Researcher: The target is the Initiator Rep protein WH1 domain-containing protein from Bacteria, and the binder is a 64-residue minibinder. Here are the two chains.
Target sequence: MNSDLIVMDNKLIRASYRLTTNELRLIYCAISKMPKNEPIDHKTPYYVTKEDFIKLGVEPKNVAREIRSACSDLIKRTVIIETPIGDLETHWLHNVLHFKSETFERLKKQYPDAKNDEEFINALRLHNLLDSLPIVVNSDDNVVARIVFHEDMMPYLSDLKSHFTQYFLSDCKGFSGA
Starting design: MSKKEQLRQLGRNNRAQFRRELEEIEAAAGGMSEKEYSAALQQAMFRFFLAFVEYQRKVAEAQQ

The two are predicted to dock like this:
């Protein structure tokens, strides 16, 4: 393929039409955090920070609201994937956790030693949120949301990441270090 | 100009625009902090990503 045209699978491309710019920011941030040379694991949570969106041009005063709105919109997105035996109707996201930064002081009072508190740890474990323990313990209010993609979207994300990487690298041949 | 040729030209135009933005960033880099430079690159890359997604959507529509 010459450098003029990079084309993705049409069935996978249709999954992205009608997404807003902020929903595409979420996807871009997730792709940017994926390992370059390893398979994508659908169970991998992606944390979205204020800095992620600010770097992509979102006004700092609005950034938390825009991340939350984008997450709420993307969780509602259904996707129809045509298969030889029928249309598979599925979702972009499996789940979203919206972090409640205002509750961190309440959490410190209720669980002063949360990292060693069995009740707190078991509550996180019950909902598959143990990966978020450092965020909560450190009261990291820069993290706004945690997203997990639906397993059915993995071929699209993999295809999008690969083709965009090829598209980007092709244009950067004149700029070493990119 | 055929629809396929129009799409090829759009792809070339998107890449040319991205290249021009990268060249502008490098020309201004001496006056930027590391944070400003990183943000400029990320925003250019994100605009290029948006153009890439829209281009792919148009390709899919033309094949219907």
How does the starting design sit on the target?

Modeller: It lays two helices against a mostly helical face. From helix 2, Phe46, Phe49 and Phe52 pack among target residues that include Leu24, Tyr28, Leu160 and Phe164, while Phe48 and Met45 reach the target's Phe168. Gln56 hydrogen-bonds the backbone of the target's Ile6 and Met8. From helix 1, Arg12 forms a salt bridge with the target's Asp4, and Arg19 hydrogen-bonds the backbone of its Asp171. All of this is computed: the structures are models, the effects on binding are estimates drawn from them, and no experiment has tested either.

Researcher: Start with Phe18Ile + Glu26Leu, both in helix 1. One trades an aromatic for a smaller aliphatic, the other a charge for a greasy side chain. What happens?

Modeller: The mutant is predicted to be tolerated, with no real change, so the starting design stays the current lead. Phe18 packs on the target's Phe168, and Ile18 hardly reaches it. Residue 26 has no steady contact either way. Binder Leu22 now packs on Phe168, which may make up for the smaller side chain at 18.

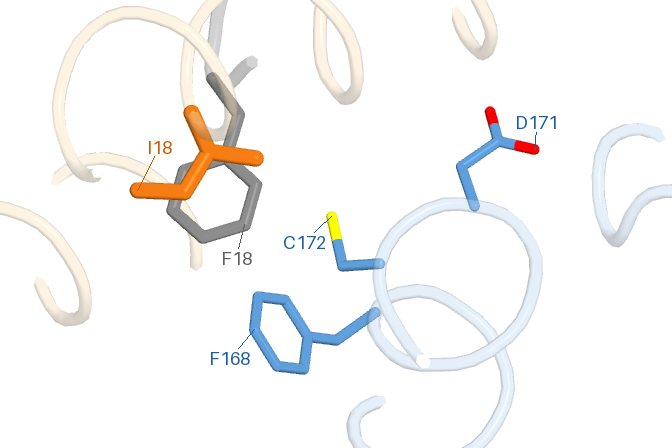
Phe18Ile, with the old side chain in gray, the new one in orange and the target's Phe168, Asp171 and Cys172 in blue. In every panel, a dashed line is a polar contact in that particular model; the text follows the consensus of the predictions, so the two can differ.

Researcher: Next, Ser38Arg + Phe49Val, both in helix 2. One side chain grows and gains a charge, the other shrinks.

Modeller: This mutant is predicted to bind worse, and the lead stands. In the lead, Phe49 packs on the target's Leu24, Tyr28, Leu160 and Phe164, while Ser38 only grazes Lys55. The mutant has no reliably modelled pose, so its new contacts can't be read. Valine probably fills less of the space among those four residues, though the arginine could share the blame.

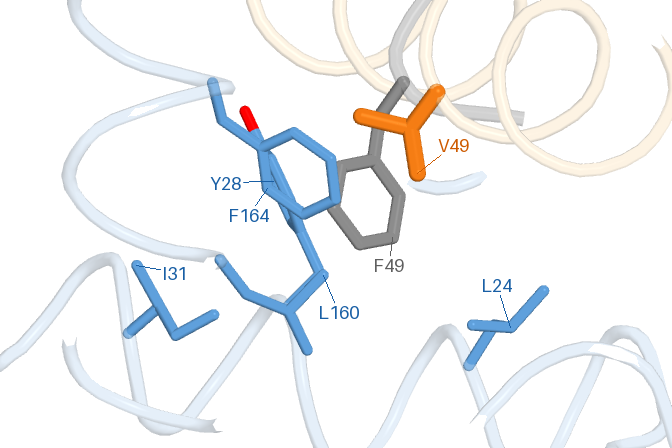
Phe49Val beside the target's Leu24, Tyr28, Ile31, Leu160 and Phe164.

Researcher: What about Phe46Trp + Phe52Val? Helix 2 gets a larger aromatic at one position and a small aliphatic at the other.

Modeller: Predicted affinity decreases by a wide margin, so the lead is kept. Phe46 packs on the target's Thr21, Leu24, Arg25, Tyr28 and Leu56; Phe52 packs on Met8, Leu160, His163, Phe164 and Tyr167. Again the model settles on no dependable pose. Both substitutions change the size of a well-buried ring, which may be the trouble, but the pair can't be separated.

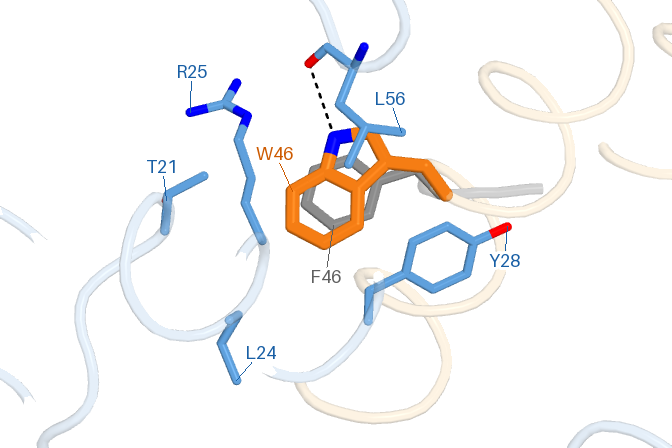
Phe46Trp beside the target's Thr21, Leu24, Arg25, Tyr28 and Leu56.

Researcher: Phe49Met + Gln63Leu keeps residue 49 greasy but flexible, and removes a polar group near the end of helix 2. Does that work?

Modeller: It underperforms the lead in silico, and nothing is carried forward. Met49 still packs on the target's Leu24, Tyr28 and Phe164 but loses Leu160. Leu63 gives up the hydrogen bond that Gln63 makes to the target's Asn10. Arg57 gains hydrogen bonds to the backbone of Ser16 and Tyr17, yet these don't rescue the mutant. Methionine may simply be a poorer match than an aromatic ring here.

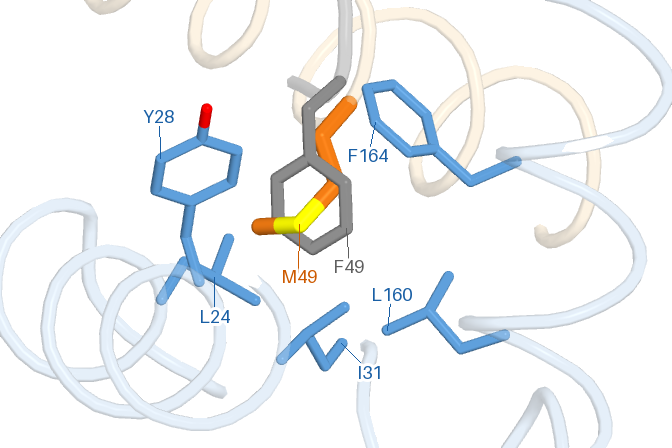
Phe49Met beside the target's Leu24, Tyr28, Ile31, Leu160 and Phe164.

Researcher: Now Met45His + Leu50Met, also in helix 2: one side chain turns polar and aromatic, the other stays greasy but becomes more flexible.

Modeller: The mutant is predicted to be advantageous and becomes the current lead. Met45 packs only on the target's Phe168; His45 keeps that contact, adds Tyr28 and Tyr167, and hydrogen-bonds Tyr28. Met50 keeps Leu24 and adds Thr21. Glu54 also gains a salt bridge with the target's Arg18, although Arg19 loses its bond to the Asp171 backbone. Histidine can both stack and hydrogen-bond, which plausibly suits a tyrosine-rich patch, but the two substitutions arrive together.

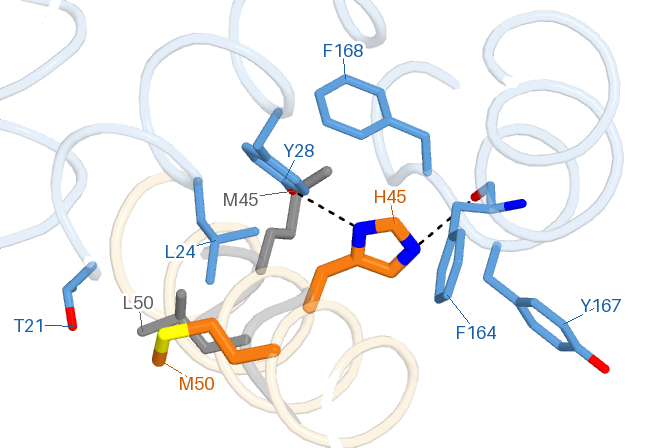
Met45His and Leu50Met beside the target's Thr21, Leu24, Tyr28, Phe164, Tyr167 and Phe168.

Researcher: On that lead, try Glu26Gln + Tyr37Trp. The first, in helix 1, removes a charge; the second, in helix 2, enlarges an aromatic.

Modeller: Computed binding stays about level, so the lead doesn't change. Both positions pack on the target's Phe175 before and after. With the same neighbour kept in each case, a flat result is unsurprising.

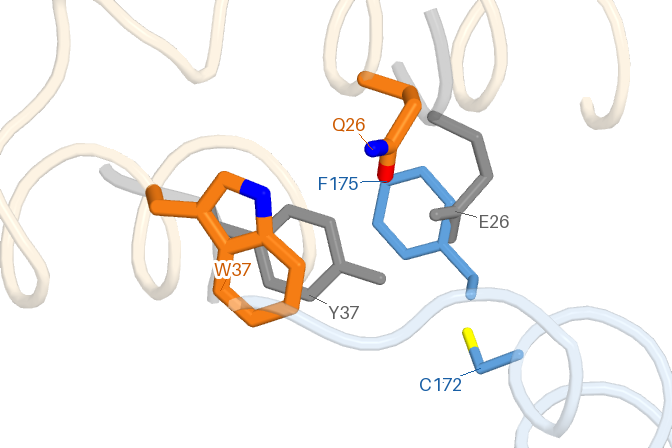
Tyr37Trp and Glu26Gln near the target's Cys172 and Phe175.

Researcher: Glu54Tyr + Ala60Met puts two bulkier side chains on helix 2. How does it fare?

Modeller: It is predicted to be strongly damaging, and the lead remains. Glu54 holds the salt bridge with the target's Arg18, and Ala60 packs on Ile13. The mutant yields no trustworthy pose. Tyrosine can't replace glutamate's negative charge opposite Arg18, which may contribute, but the added bulk at 60 is an equally open suspect.

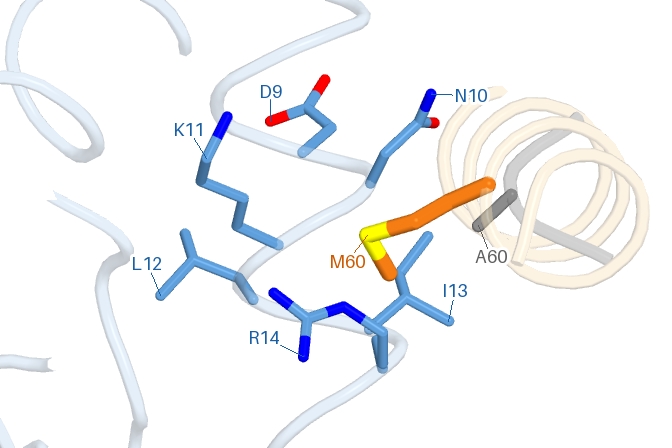
Ala60Met laid onto the earlier design's pose, with the target's Asp9, Asn10, Lys11, Leu12, Ile13 and Arg14.

Researcher: What if helix 2 takes charges instead, with Phe48Lys + Val53Glu?

Modeller: This one is predicted to bind worse than the lead, which stays. Phe48 packs on the target's Phe164, whereas Lys48 lies against Phe168. Glu53 still touches Leu24, as Val53 does, and Met50 loses Thr21. Contacts survive, but charged groups now sit against greasy ones, a likely cost.

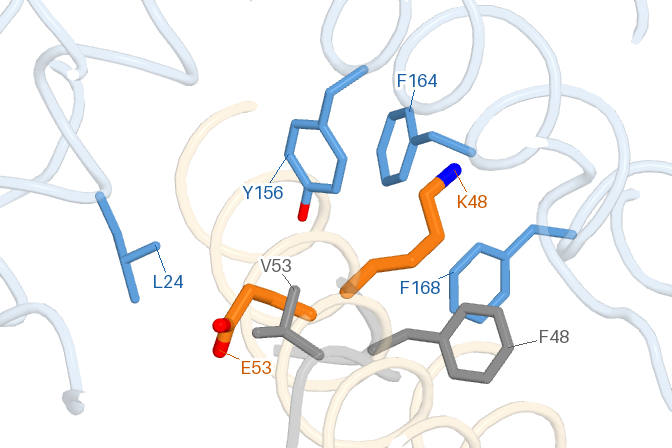
Phe48Lys and Val53Glu beside the target's Leu24, Tyr156, Phe164 and Phe168.

Researcher: Glu26Val + Leu41Phe adds greasy surface, one residue on each helix. Any effect?

Modeller: No clear effect is predicted, and the lead holds. Val26 packs on the target's Phe175 just as Glu26 does. Leu41 has no steady contact, while Phe41 reaches Phe168. The contacts don't show why that extra packing brings no gain.

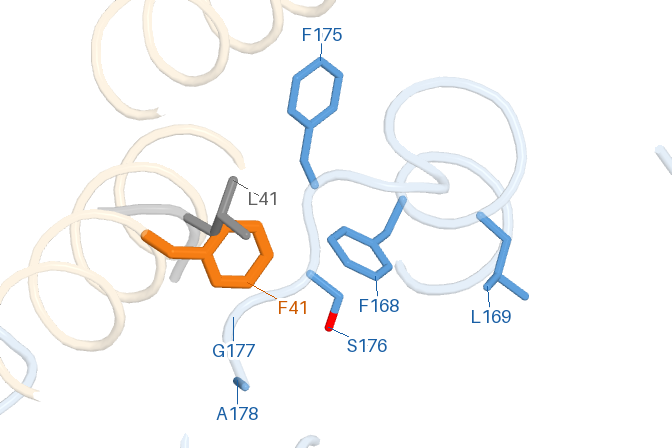
Leu41Phe near the target's Phe168, Leu169, Phe175, Ser176, Gly177 and Ala178.

Researcher: Then Gln43Asp + Phe49Asn, both in helix 2: a shorter, charged side chain and a small polar one.

Modeller: Computed binding goes down sharply, and the lead is unchanged. Gln43 hydrogen-bonds the backbone of the target's Lys55 and packs on Leu56; Asp43 has no steady contact. Asn49 hydrogen-bonds His163 but packs only on Phe164, losing Leu24, Tyr28, Ile31 and Leu160. A small polar group is probably a poor filler for that greasy pocket. The whole pose also differs, so neither substitution can be blamed alone.

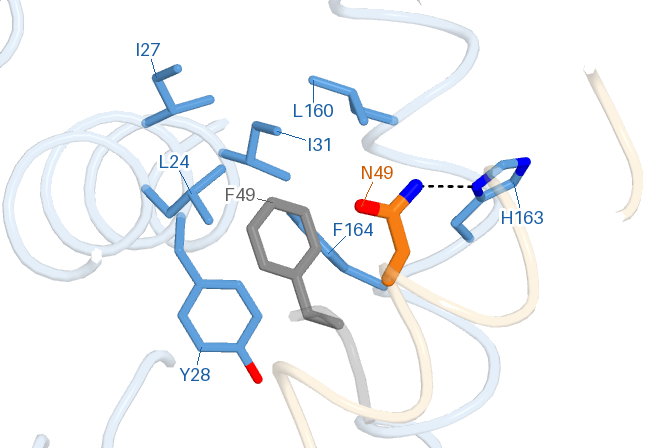
Phe49Asn beside the target's Leu24, Ile27, Tyr28, Ile31, Leu160, His163 and Phe164.

Researcher: Arg15Leu + Phe46Tyr removes a charge from helix 1 and adds just a hydroxyl in helix 2. Is that mild?

Modeller: Not in the predictions: the mutant falls far below the lead, which is retained. Arg15 hydrogen-bonds the target's Tyr167, and Phe46 packs on Thr21, Leu24, Arg25, Tyr28 and Leu56. No pose can be relied on for the mutant. Leucine can't make the arginine's hydrogen bond, one possible reason, but the share owed to Tyr46 is unknown.

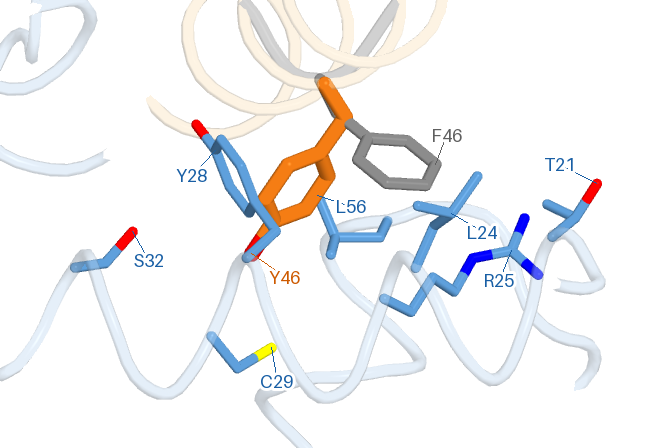
Phe46Tyr laid onto the earlier design's pose, with the target's Thr21, Leu24, Arg25, Tyr28, Cys29, Ser32 and Leu56.

Researcher: Phe18Tyr + Tyr55Phe adds a hydroxyl in helix 1 and removes one in helix 2. Where does that land?

Modeller: Predicted affinity increases, and this mutant is the new current lead. Residue 18 shifts its packing from the target's Tyr167 to Phe168. Tyr55 has no steady contact, but Phe55 packs on Leu5, a reasonable pairing of two greasy groups. Elsewhere, Arg15 gains a hydrogen bond to the Asp4 backbone, and Phe52 packs on Tyr167. The credit belongs to the pair.

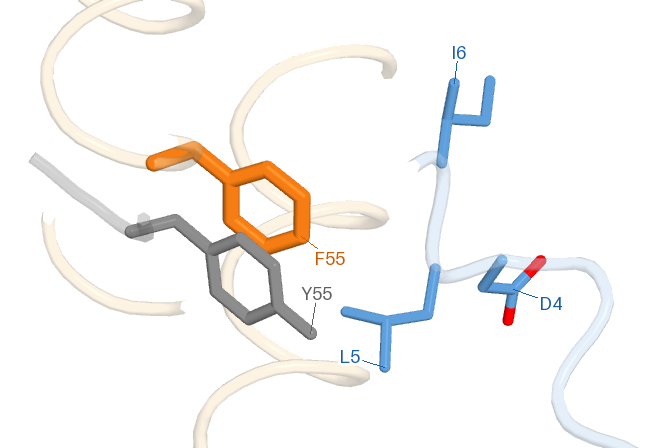
Tyr55Phe beside the target's Asp4, Leu5 and Ile6.

Researcher: From there, Met50Glu + Gln56Met swaps greasy for charged and polar for greasy along helix 2.

Modeller: It is predicted to be damaging, so the lead stays put. Glu50 hydrogen-bonds the target's Thr21 but loses the packing on Leu24. Met56 packs on Met8 and Leu160 but loses Gln56's hydrogen bonds to the backbone of Ile6 and Met8, which methionine can't make. On helix 1, Arg12 and Arg15 also lose contacts with Asp4.

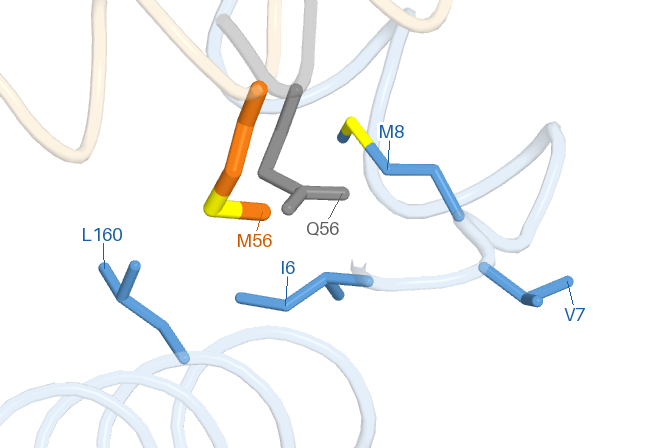
Gln56Met beside the target's Ile6, Val7, Met8 and Leu160.

Researcher: Phe48Leu + Phe55Tyr trims one aromatic in helix 2 and puts the hydroxyl back on another. Better or worse?

Modeller: Neither, by the predictions; the two designs come out about equal and the lead is kept. Phe48 packs on the target's Tyr167 and Phe168, Leu48 on Phe164 and Tyr167. Tyr55 still packs on Leu5. Arg15 gives up its salt bridge with Asp4 and packs on Asp171 instead. Leucine is still greasy, which may be why it is accepted at 48.

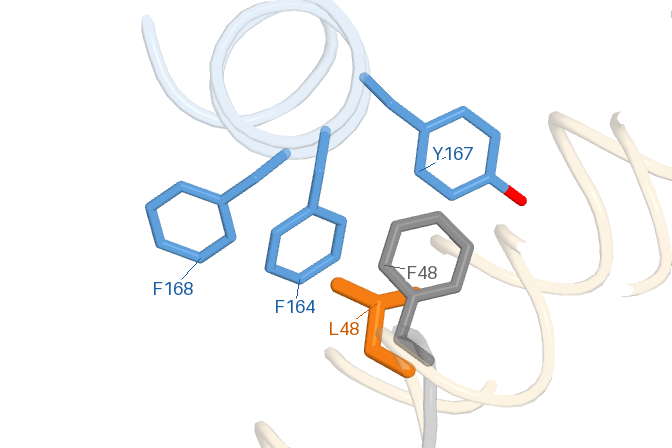
Phe48Leu beside the target's Phe164, Tyr167 and Phe168.

Researcher: And Gln42Ser + Gln63Leu, a shorter polar side chain and a greasy one, both in helix 2?

Modeller: That is predicted to be tolerated without a gain, so the lead continues. Ser42 loses the hydrogen bond to the target's Tyr28 but still packs on Lys55. Residue 63 barely nears Val7 as glutamine and has no steady contact as leucine, so little is at stake there.

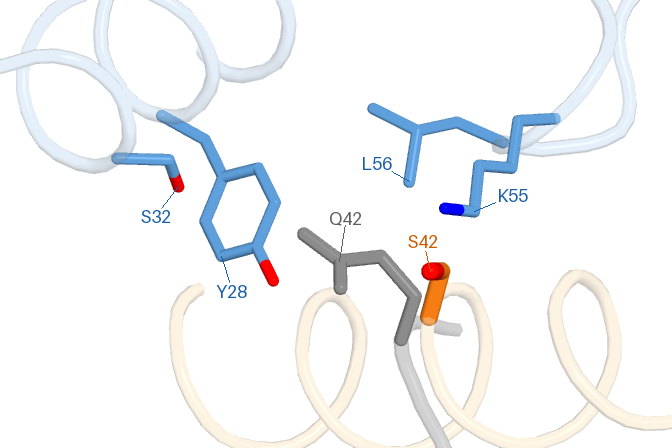
Gln42Ser beside the target's Tyr28, Ser32, Lys55 and Leu56.

Researcher: Arg19Phe + Phe48Asp takes a positive charge off helix 1 and puts a negative one on helix 2.

Modeller: The mutant underperforms in silico, and the lead is not replaced. Asp48 hydrogen-bonds and packs on the target's Tyr167 but loses Phe168. Arg19 only grazes Phe175, and Phe19 has no steady contact. The pose shifts, costing Arg15's salt bridge with Asp4. An acid among aromatic rings is the likelier problem, though the pair leaves some doubt.

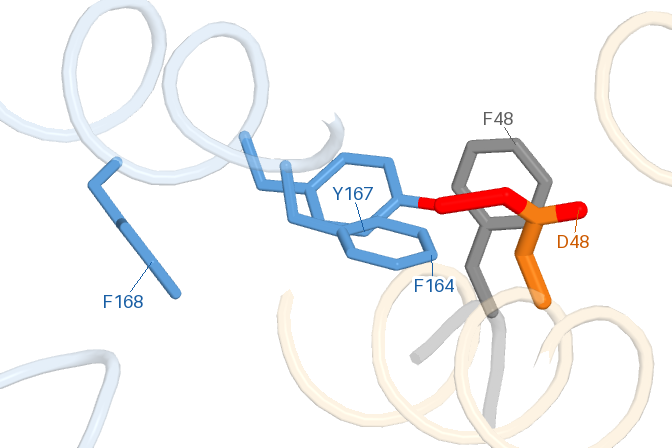
Phe48Asp beside the target's Phe164, Tyr167 and Phe168.

Researcher: Last, Gln42Ser + Phe48Leu, two helix 2 substitutions already seen with other partners.

Modeller: Together they are predicted to bind better, and the mutant becomes the lead. Ser42 again keeps Lys55 and loses the bond to Tyr28. Leu48 packs on the target's Phe164, Tyr167 and Phe168, one more than Phe48. Asn14 gains a hydrogen bond to Tyr167, and Arg15 a salt bridge with Asp171. Those helix 1 gains may help, but the contacts don't settle why this pairing succeeds where each substitution was neutral in other company.

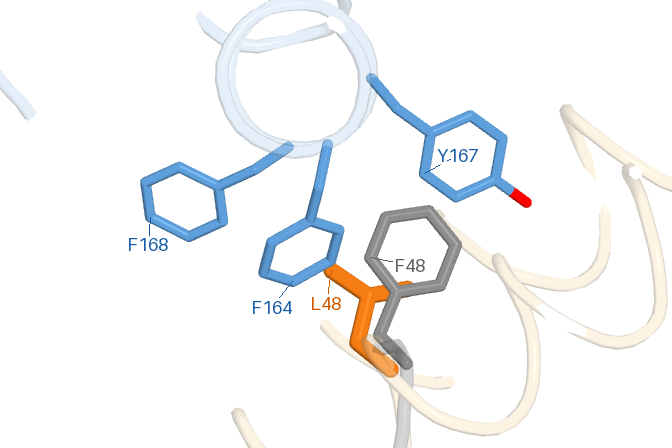
Phe48Leu, in the mutant that also carries Gln42Ser, beside the target's Phe164, Tyr167 and Phe168.

Researcher: So which design finishes on top?

Modeller: That last mutant. It carries Phe18Tyr, Gln42Ser, Met45His, Phe48Leu, Leu50Met and Tyr55Phe, and is predicted to bind far better than the starting design.
Final design: MSKKEQLRQLGRNNRAQYRRELEEIEAAAGGMSEKEYSAALSQAHFRLFMAFVEFQRKVAEAQQ

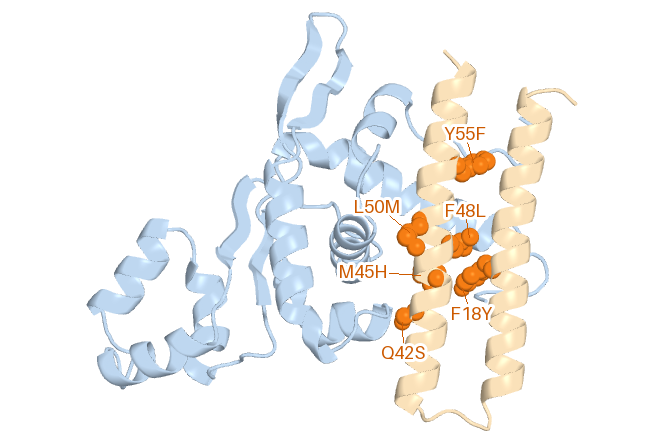
The whole final complex, target in pale blue and binder in pale orange, with the side chains that differ from the start as orange spheres.

Researcher: What does this target want from a binder?

Modeller: The predictions favor a greasy, largely aromatic ridge on helix 2. Phe46 and Phe49 fill the space around the target's Leu24 and Tyr28. Every replacement tried there scores worse: tryptophan or tyrosine at 46; valine, methionine or asparagine at 49. Each came with a partner, so the evidence is strong only as a pattern. Phe52 looks similar, on a single paired test.

Position 48 wants a greasy side chain, not necessarily a ring: leucine is accepted, while lysine and aspartate are in losing pairs. At 45, histidine suits Tyr28 and its aromatic neighbours. At 50, methionine fits beside Thr21 and Leu24, and glutamate appears in a losing pair. Position 55 accepts phenylalanine or tyrosine against Leu5.

Around that ridge, polar groups do the anchoring. Gln56 is worth keeping for the backbone of Ile6 and Met8, and Gln43 for that of Lys55. On helix 1, Arg12, Arg15 and Arg19 answer the acidic Asp4 and Asp171; losing Arg15 features in one of the worst results, again with a partner.

Positions 26, 37, 41 and 63 seem forgiving, so they promise little gain. The things to avoid are charges facing the aromatic patch, small or polar replacements for the buried rings, and, more tentatively, extra bulk at Ala60 or loss of the negative charge at Glu54.